A phenylalanine presented by a helix marks this site on the target, a polyketide cyclase from Actinomycetota, and the binder set against it was a nanobody. Nothing was measured: the structures were predicted, and each substitution's effect was inferred from the modelled interface. Numbering runs sequentially along each chain, without antibody conventions.

Target sequence: MASLRHERQVDAPADFVWAVIRDPASIPAWFPGIVSCTVEGTRRTIRTATGLEIPEEILVSDALLRRFAYRITAPLYELHVGTIDVFALDSHSSLCVYGTTALPDTLALIVAGATKGALEEIARLAETSYHQATE

Starting nanobody: QVQLVESGGGLVQAGGSLRLSCAASGRTLSILKMGWFRQAPGKEREFVAVVVWVIDKTDYAHSVKGRFTISRDNAKNTVYLQMNSLKPEDTAVYYCAVKTIVNKKGSYDYWGQGTQVTVSS

This is the structural model for those sequences.
């Protein structure tokens, strides 16, 4: 079992970062390689640029903690939990943390490579939206 | 996506008041900001007022400051435009618009069909 974590300071308030991730259907806009998804209740199916469909379950969406957690339910994963946490640093900056815990280890490493790119895009969207909102 | 339904337009005498409403439905979790634009015959569409949904910040066109007030109802995903001290030059079609947080362009993503406001002298 591997447990991996990426973190990024974001030049936007925490609520702008949370607004990017809190809609489960927004993932194609910020996760590299995901081209579309469908959402039914707490279930999400993502579609990759390579044509894979990956089923997921939304586990946590807590606006008070600014925590989003999900799991991949595809059979190749014995275990998967993805977690995105957002922390306010001050009135104009935040810390976003993207964790992955999964089994088998090789699939956890592949996902953690992608989540680093996703974290950068989340930050970029939040910073752009904050800039546009304060102009 | 996001659907916008406007209401509250009509005919009013100069100095009167109207209240516009715009209800959003669909993927409303993605809303960054929501506001009002207007277009008079033969003129370009112009900004009127906006509320930034994420931080509850409002802004107004200079021509309407002090007369118009934008407000929101989070539970209904609805914005209101209270228009007081109306002038004939406020006559226009008023459009509701939404910009989503995932929109990478500068323009608004979704537009209502518009509601006519006519101010008689």
């Amino acid at each position: 079992m591997a447990s991996l974590r990426h973190e990024r300071q974001v030049d936007a308030p925490a609520d702008f970062v949370w607004a990017v991730i809190r809609d489960p259907a927004s993932i194609p806009a910020w996760f590299p390689g995901i081209v579309s998804c469908t959402v039914e209740g707490t279930r999400r199916t993502i579609r990759t640029a390579t044509g894979l469909e990956i089923p997921e379950e939304i586990l946590v969406s807590d606006a008070l903690l600014r925590r989003f957690a999900y799991r991949i339910t595809a059979p190749l994963y014995e275990l998967h939990v993805g977690t995105i946490d957002v922390f306010a640093l001050d009135s104009h900056s935040s810390l976003c943390v993207y964790g992955t815990t999964a089994l088998p280890d090789t699939l956890a490493l592949i996902v953690a490579g992608a989540t680093k790119g996703a974290l950068e895009e989340i930050a970029r969207l939040a910073e752009t939206s904050y800039h546009q909102a304060t102009e | 996506q996001v659907q916008l339904v406007e209401s509250g337009g009509g005919l009013v005498q100069a100095g009167g008041s109207l209240r516009l409403s715009c209800a959003a439905s669909g993927r409303t979790l993605s809303i960054l900001k929501m506001g009002w634009f207007r277009q008079a015959p033969g003129k370009e569409r112009e900004f009127v007022a906006v509320v930034v949904w994420v931080i509850d910040k409002t802004d107004y066109a200079h021509s309407v400051k002090g007369r118009f007030t934008i407000s929101r109802d989070n539970a209904k995903n609805t914005v209101y435009l209270q228009m007081n001290s109306l002038k004939p030059e406020d006559t226009a079609v008023y459009y509701c618009a939404v910009k989503t947080i995932v929109n990478k362009k500068g323009s608004y993503d979704y537009w209502g069909q518009g509601t006519q406001v006519t101010v008689s002298s």

That phenylalanine, Phe16, initially lay against binder Leu32 from CDR1, Val54 and Ile55 from CDR2, and Ile101 from CDR3. Binder Arg27 and Lys104 formed salt bridges with target Asp23 and Glu121, respectively.

In simulations, the variant with L29D, I31L and I101T bound far less favorably than the start, and no reliable pose emerged. Binder Leu29 had rested on target Asp23, where aspartate would bring like charges together, while Ile31 only grazed target Arg22. Threonine at 101 would put a hydroxyl against the target's nonpolar Phe16, Ala19 and Val20, another plausible cost.

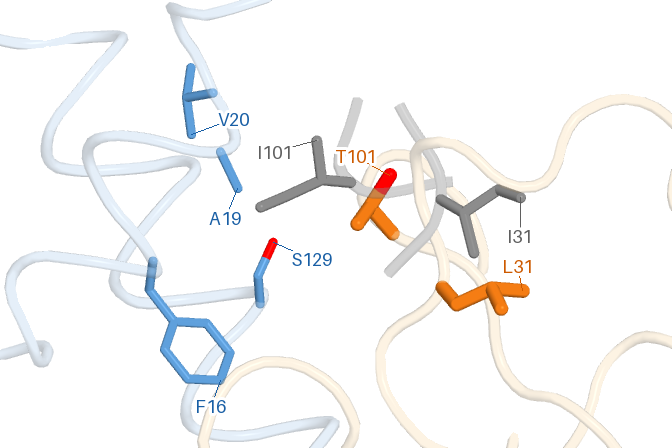
I101T and I31L near target Phe16, Ala19, Val20 and Ser129, with old side chains gray, new ones orange and target residues blue. Each close-up shows one of several predicted models, with close polar atoms joined by dashes; the text goes by what most predictions agree on, which may be fewer bonds.

For S30N, L32W and K104D, predicted binding was much lower, with no dependable pose. Tryptophan may have been too bulky where binder Leu32 met target Phe16 and Ser129, and aspartate at 104 would repel the lysine's former partner, target Glu121. Binder Ser30 had only brushed target Asp23.

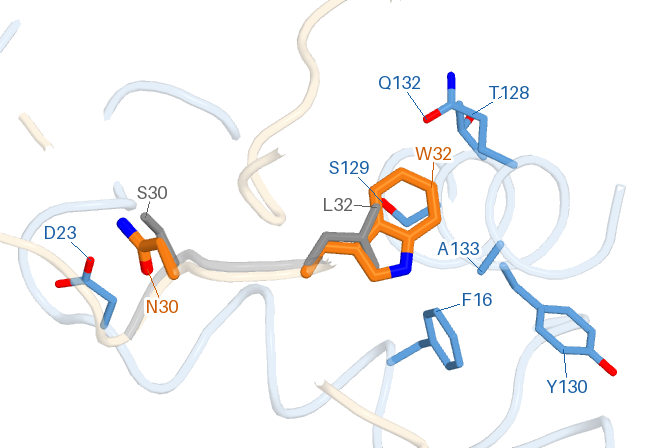
L32W and S30N laid onto the earlier pose, near target Phe16, Asp23 and Ser129.

Given R27Y, S30N and I55P, the model expected greatly diminished binding and could not place the nanobody with confidence. Tyrosine could not reproduce binder Arg27's salt bridge to target Asp23, and proline might have distorted CDR2 where Ile55 met target Phe16.

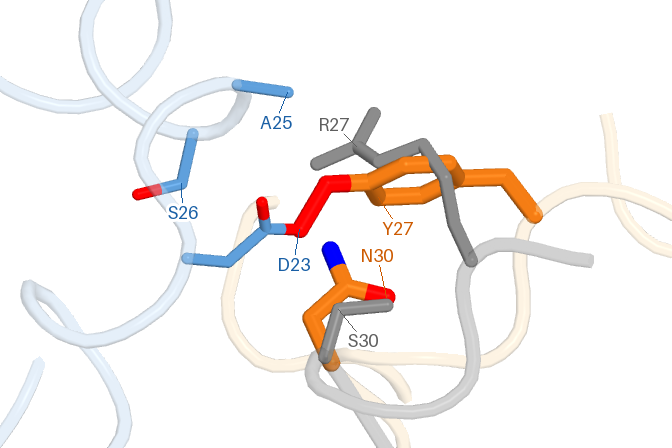
R27Y and S30N beside target Asp23, Ala25 and Ser26.

With L29R, I31R and K104Y in the binder, predicted affinity fell steeply and the pose became uncertain. Both new arginines would sit near target Arg22, possibly repelling it, while tyrosine gave up the charge that paired with target Glu121.

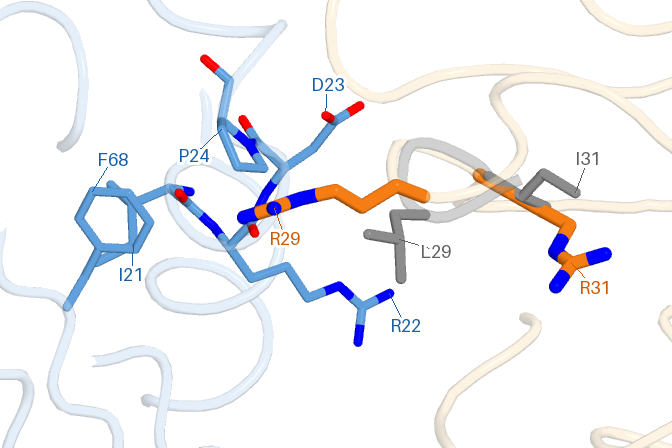
L29R and I31R laid onto the earlier pose, near target Arg22 and Asp23.

Introducing S30D and I101D brought a large decline in computed binding, again without a trustworthy pose. One carboxylate would approach target Asp23 and the other the nonpolar patch around target Phe16, where shedding its water would probably be costly. The starting design remained the reference.

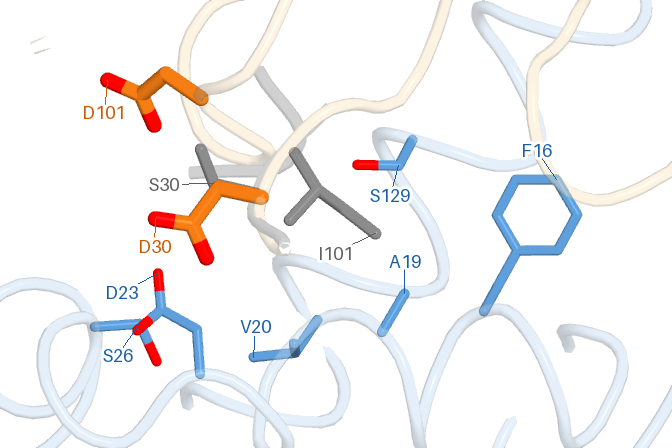
I101D and S30D laid onto the earlier pose, near target Phe16, Val20 and Asp23.

For the variant with S30N, V54I and G106D, the predicted strength of binding grew, making it the best design so far. Binder Asn30 hydrogen-bonded to target Ser26, while Ile54 kept valine's contacts with target Asp15 and Phe16, perhaps filling the space better. Position 106 still only skimmed target Gln132, and binder Leu29 lost its backbone hydrogen bond to target Arg22. S30N had also appeared in weaker variants, so their other substitutions were the likelier culprits.

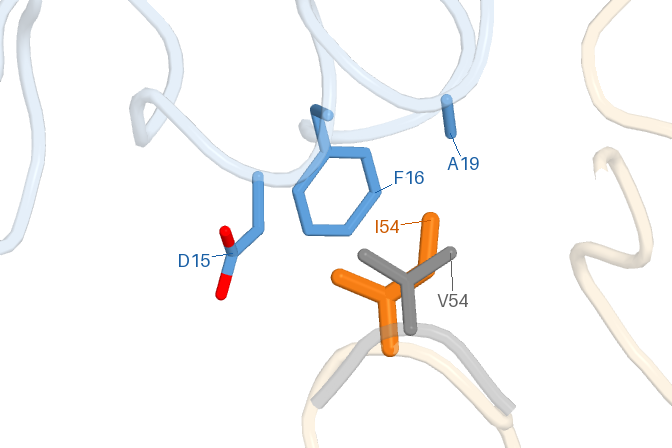
V54I against target Asp15, Phe16 and Ala19.

The R27K, L29F and I54P variant was modelled as binding far less favorably than the best design so far, with no settled pose. Lysine kept the charge facing target Asp23 but shortened the reach, phenylalanine added bulk beside target Arg22, and proline may have bent CDR2 away from target Phe16.

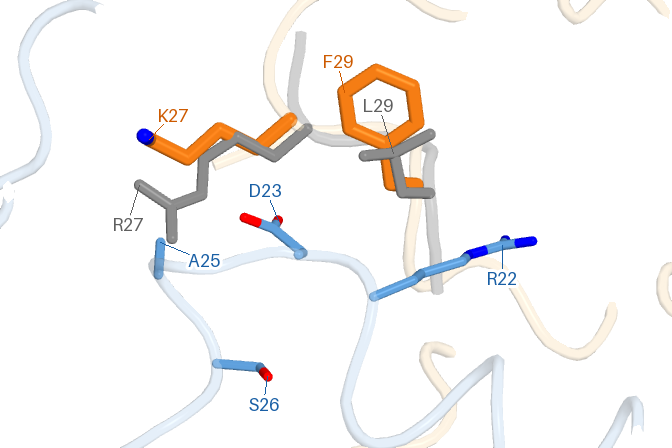
L29F and R27K near target Arg22, Asp23, Ala25 and Ser26.

For I101V, V102L and K104R, predicted binding was higher, and all three were carried forward. Binder Val101 gave up target Phe16 but kept Ala19, Val20 and Ser129, while the longer Leu102 extended from target Ala29 to Val20 and Ser26. Binder Arg104 preserved the salt bridge to target Glu121 and the packing on Leu125. Its backbone gained a hydrogen bond to target Gln132, and binder Lys33 bonded to that glutamine's backbone. Together, the substitutions seemed to seat CDR3 better.

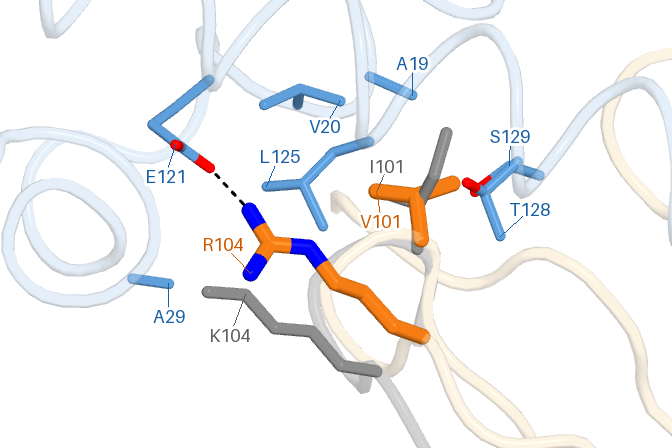
I101V and K104R among target Ala19, Val20, Glu121, Leu125 and Ser129.

Given L29Y, I55V and V101I, the model expected much weaker binding. Binder Tyr29 still lay on target Arg22 and Asp23, Val55 still met target Phe16, and Ile101 regained its contact with that ring. The contacts did not explain the drop.

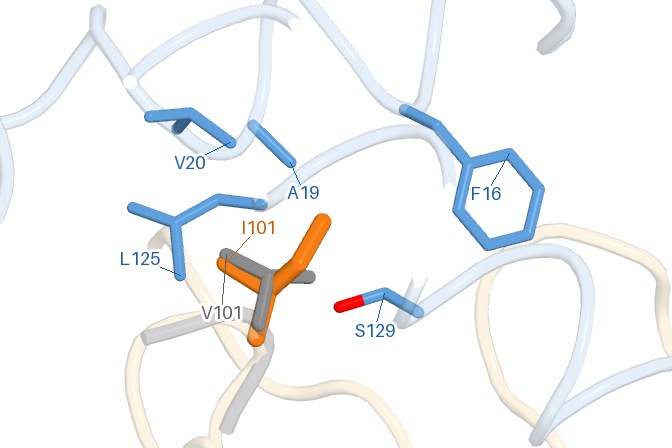
V101I near target Phe16, Ala19, Val20 and Ser129.

When K33R and I55V went in, predicted affinity fell sharply and no convincing pose remained. Arginine may not have fitted where binder Lys33 reached the backbone of target Gln132. Both variants containing I55V fared badly, hinting that target Phe16 suited the longer isoleucine, though that substitution was never tested alone.

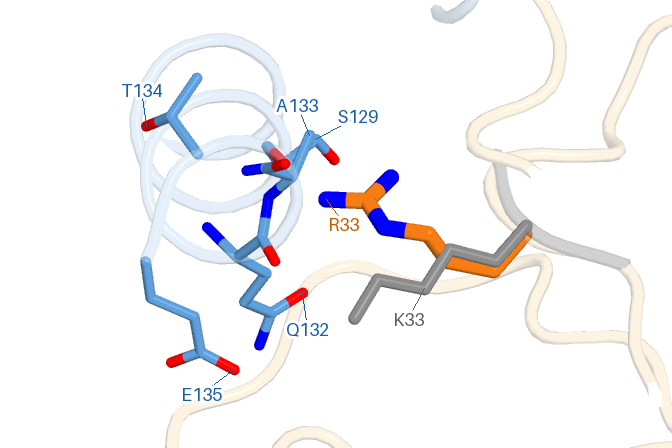
K33R laid onto the earlier pose, near target Gln132, Ala133 and Thr134.

Introducing R27L, L29I and N103K gave a large decline in modelled binding. Binder position 27 lost its contact with target Ala25, and Ile29 kept target Arg22 but left Asp23, suggesting a looser CDR1. Position 103 traded a glancing contact with target Gln132 for one with Leu125. A new hydrogen bond from binder Asn30 to the backbone of target Ala19 apparently did not compensate.

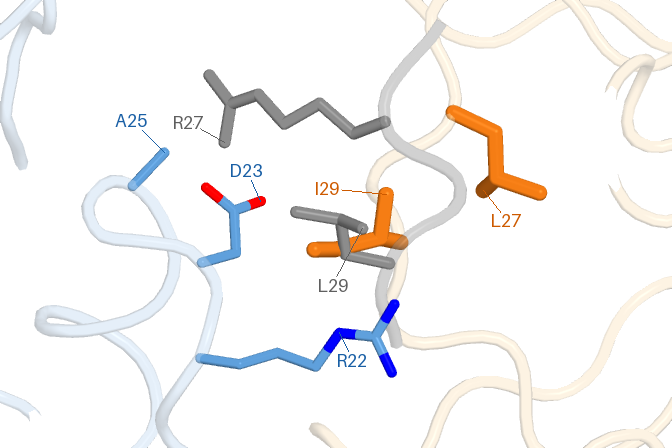
L29I and R27L beside target Arg22, Asp23 and Ala25.

With V52F and N103T, the predicted strength of binding grew, and this became the best design so far. Binder Phe52 offered target Ala133 a broader nonpolar face than valine had, whereas Thr103 only grazed target Leu125. Elsewhere, binder Ile55 reached target Ala133, Arg104 reached target Thr128, and Asn30 bonded to the backbone of target Ala19. These gains may have outweighed the hydrogen bonds lost from binder Lys33 to target Gln132 and from binder Val101 to target Ser129.

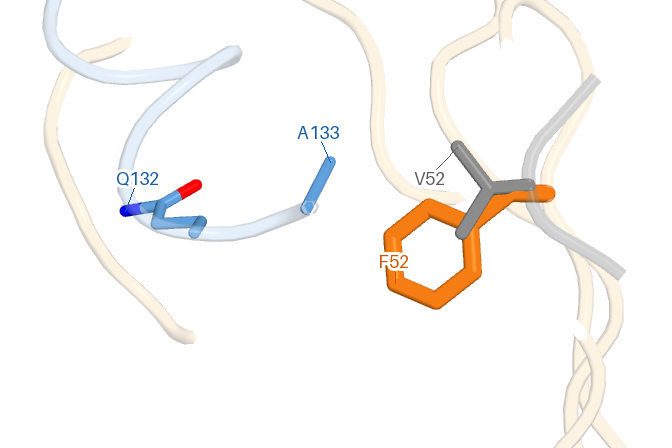
V52F beside target Gln132 and Ala133.

In simulations, the L29S and M34V variant bound about as favorably as the best design so far and was not kept. Serine only skimmed target Arg22 and Asp23, suggesting that binder Leu29's packing there contributed little. Binder position 34 made no lasting target contact with either side chain.

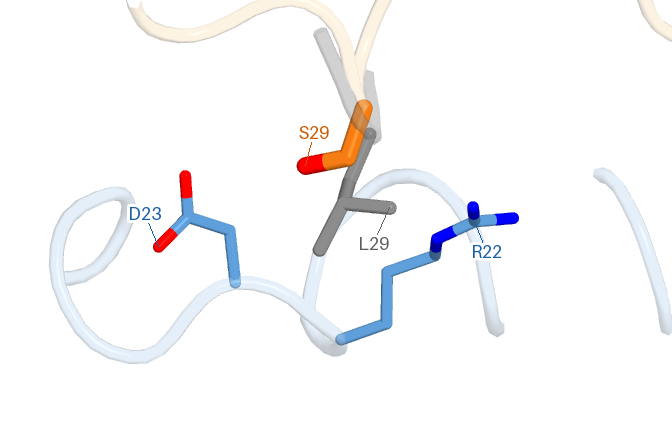
L29S near target Arg22 and Asp23.

For L29S, M34V and S107T, predicted binding was roughly steady, so the reference stayed unchanged. Binder Ser29 now rested on target Arg22, while positions 34 and 107 stayed clear of the target. Binder Asp106 gained packing on target Gln132, but Asn30 lost its bond to target Ala19 and Arg104 left target Leu125 and Thr128, with little net effect.

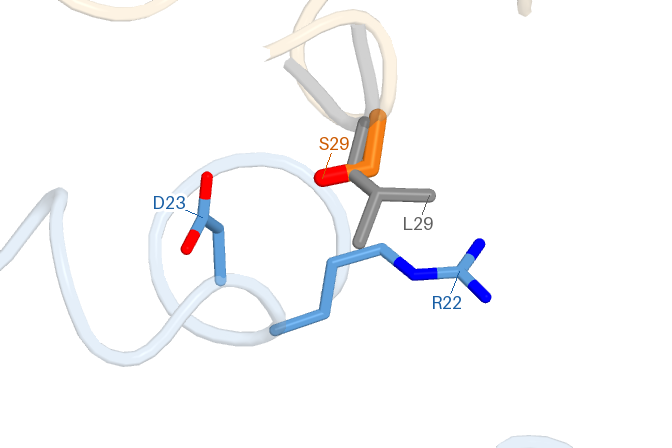
L29S, from the variant including S107T, near target Arg22 and Asp23.

Given L29I and K57P, the model expected greatly diminished binding. Binder Ile29 retained target Arg22 and Asp23, but proline could not supply Lys57's hydrogen bond to the backbone of target Ala133 and might have strained CDR2. Binder Asn30 also lost its bond to target Ala19, while Phe52 picked up target Gln132. Proline was the natural suspect, although L29I had appeared in another weak variant.

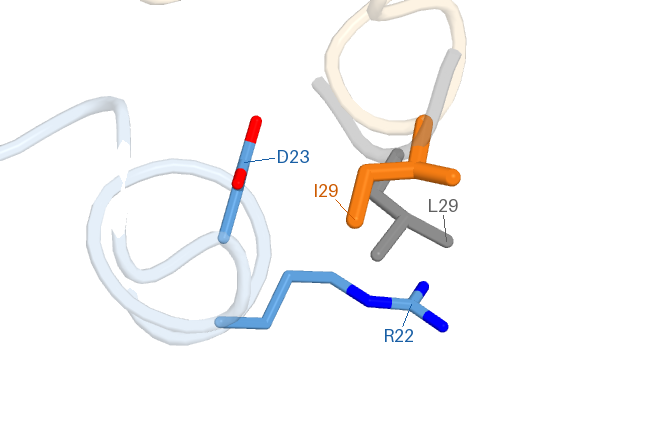
L29I against target Arg22 and Asp23.

With R27L, L29M and T103D, predicted affinity fell. Leucine gave up binder Arg27's salt bridge to target Asp23 and its packing on Ala25, the likeliest cost. Binder Met29 touched only target Arg22, and position 103 remained at the fringe of target Leu125.

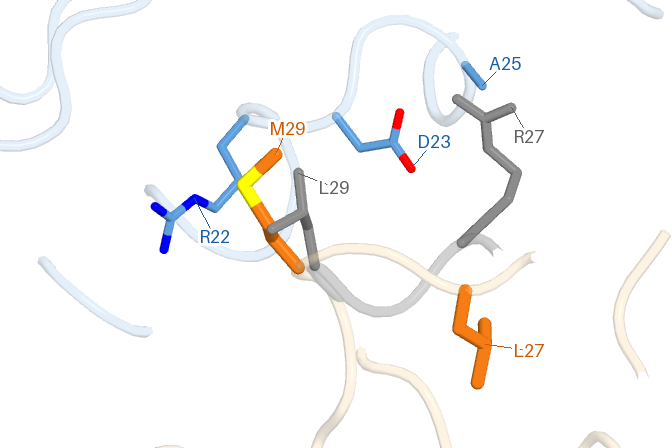
L29M and R27L beside target Arg22, Asp23 and Ala25.

The best design overall carried S30N, V52F, V54I, I101V, V102L, N103T, K104R and G106D. Its interface was confidently modelled, and its predicted binding was far better than the start's.

Final nanobody: QVQLVESGGGLVQAGGSLRLSCAASGRTLNILKMGWFRQAPGKEREFVAVVFWIIDKTDYAHSVKGRFTISRDNAKNTVYLQMNSLKPEDTAVYYCAVKTVLTRKDSYDYWGQGTQVTVSS

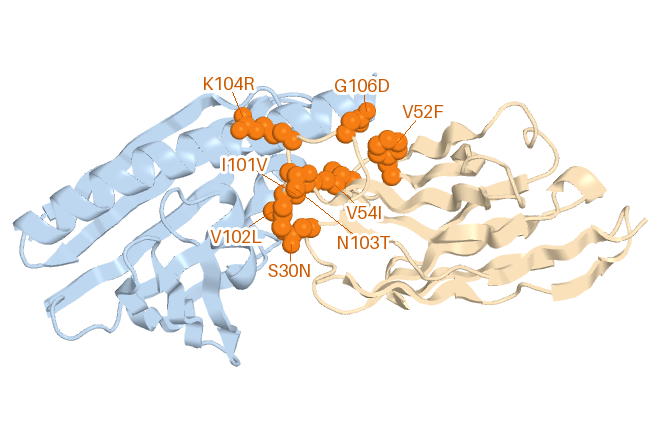
The whole final complex, with the target pale blue, the binder pale orange and side chains differing from the start as orange spheres.

The predictions favored a nonpolar center, with binder Ile54 and Ile55 on target Phe16, Phe52 on target Ala133, Leu32 on target Ser129, and Val101 and Leu102 across target Ala19, Val20 and Ala29. Around it, they favored positive side chains at binder 27 and 104 for target Asp23 and Glu121, even with target Arg124 close to the latter, and hydrogen-bond donors at binder 30 and 57 for the backbones of target Ala19 and Ala133. Binder position 29 tolerated serine as well as leucine. The predictions disfavored variants with proline in CDR2, polar residues at 101, tryptophan at 32, valine at 55, or no positive charge at 27 or 104. Because substitutions always came in groups, each of these preferences remains an inference.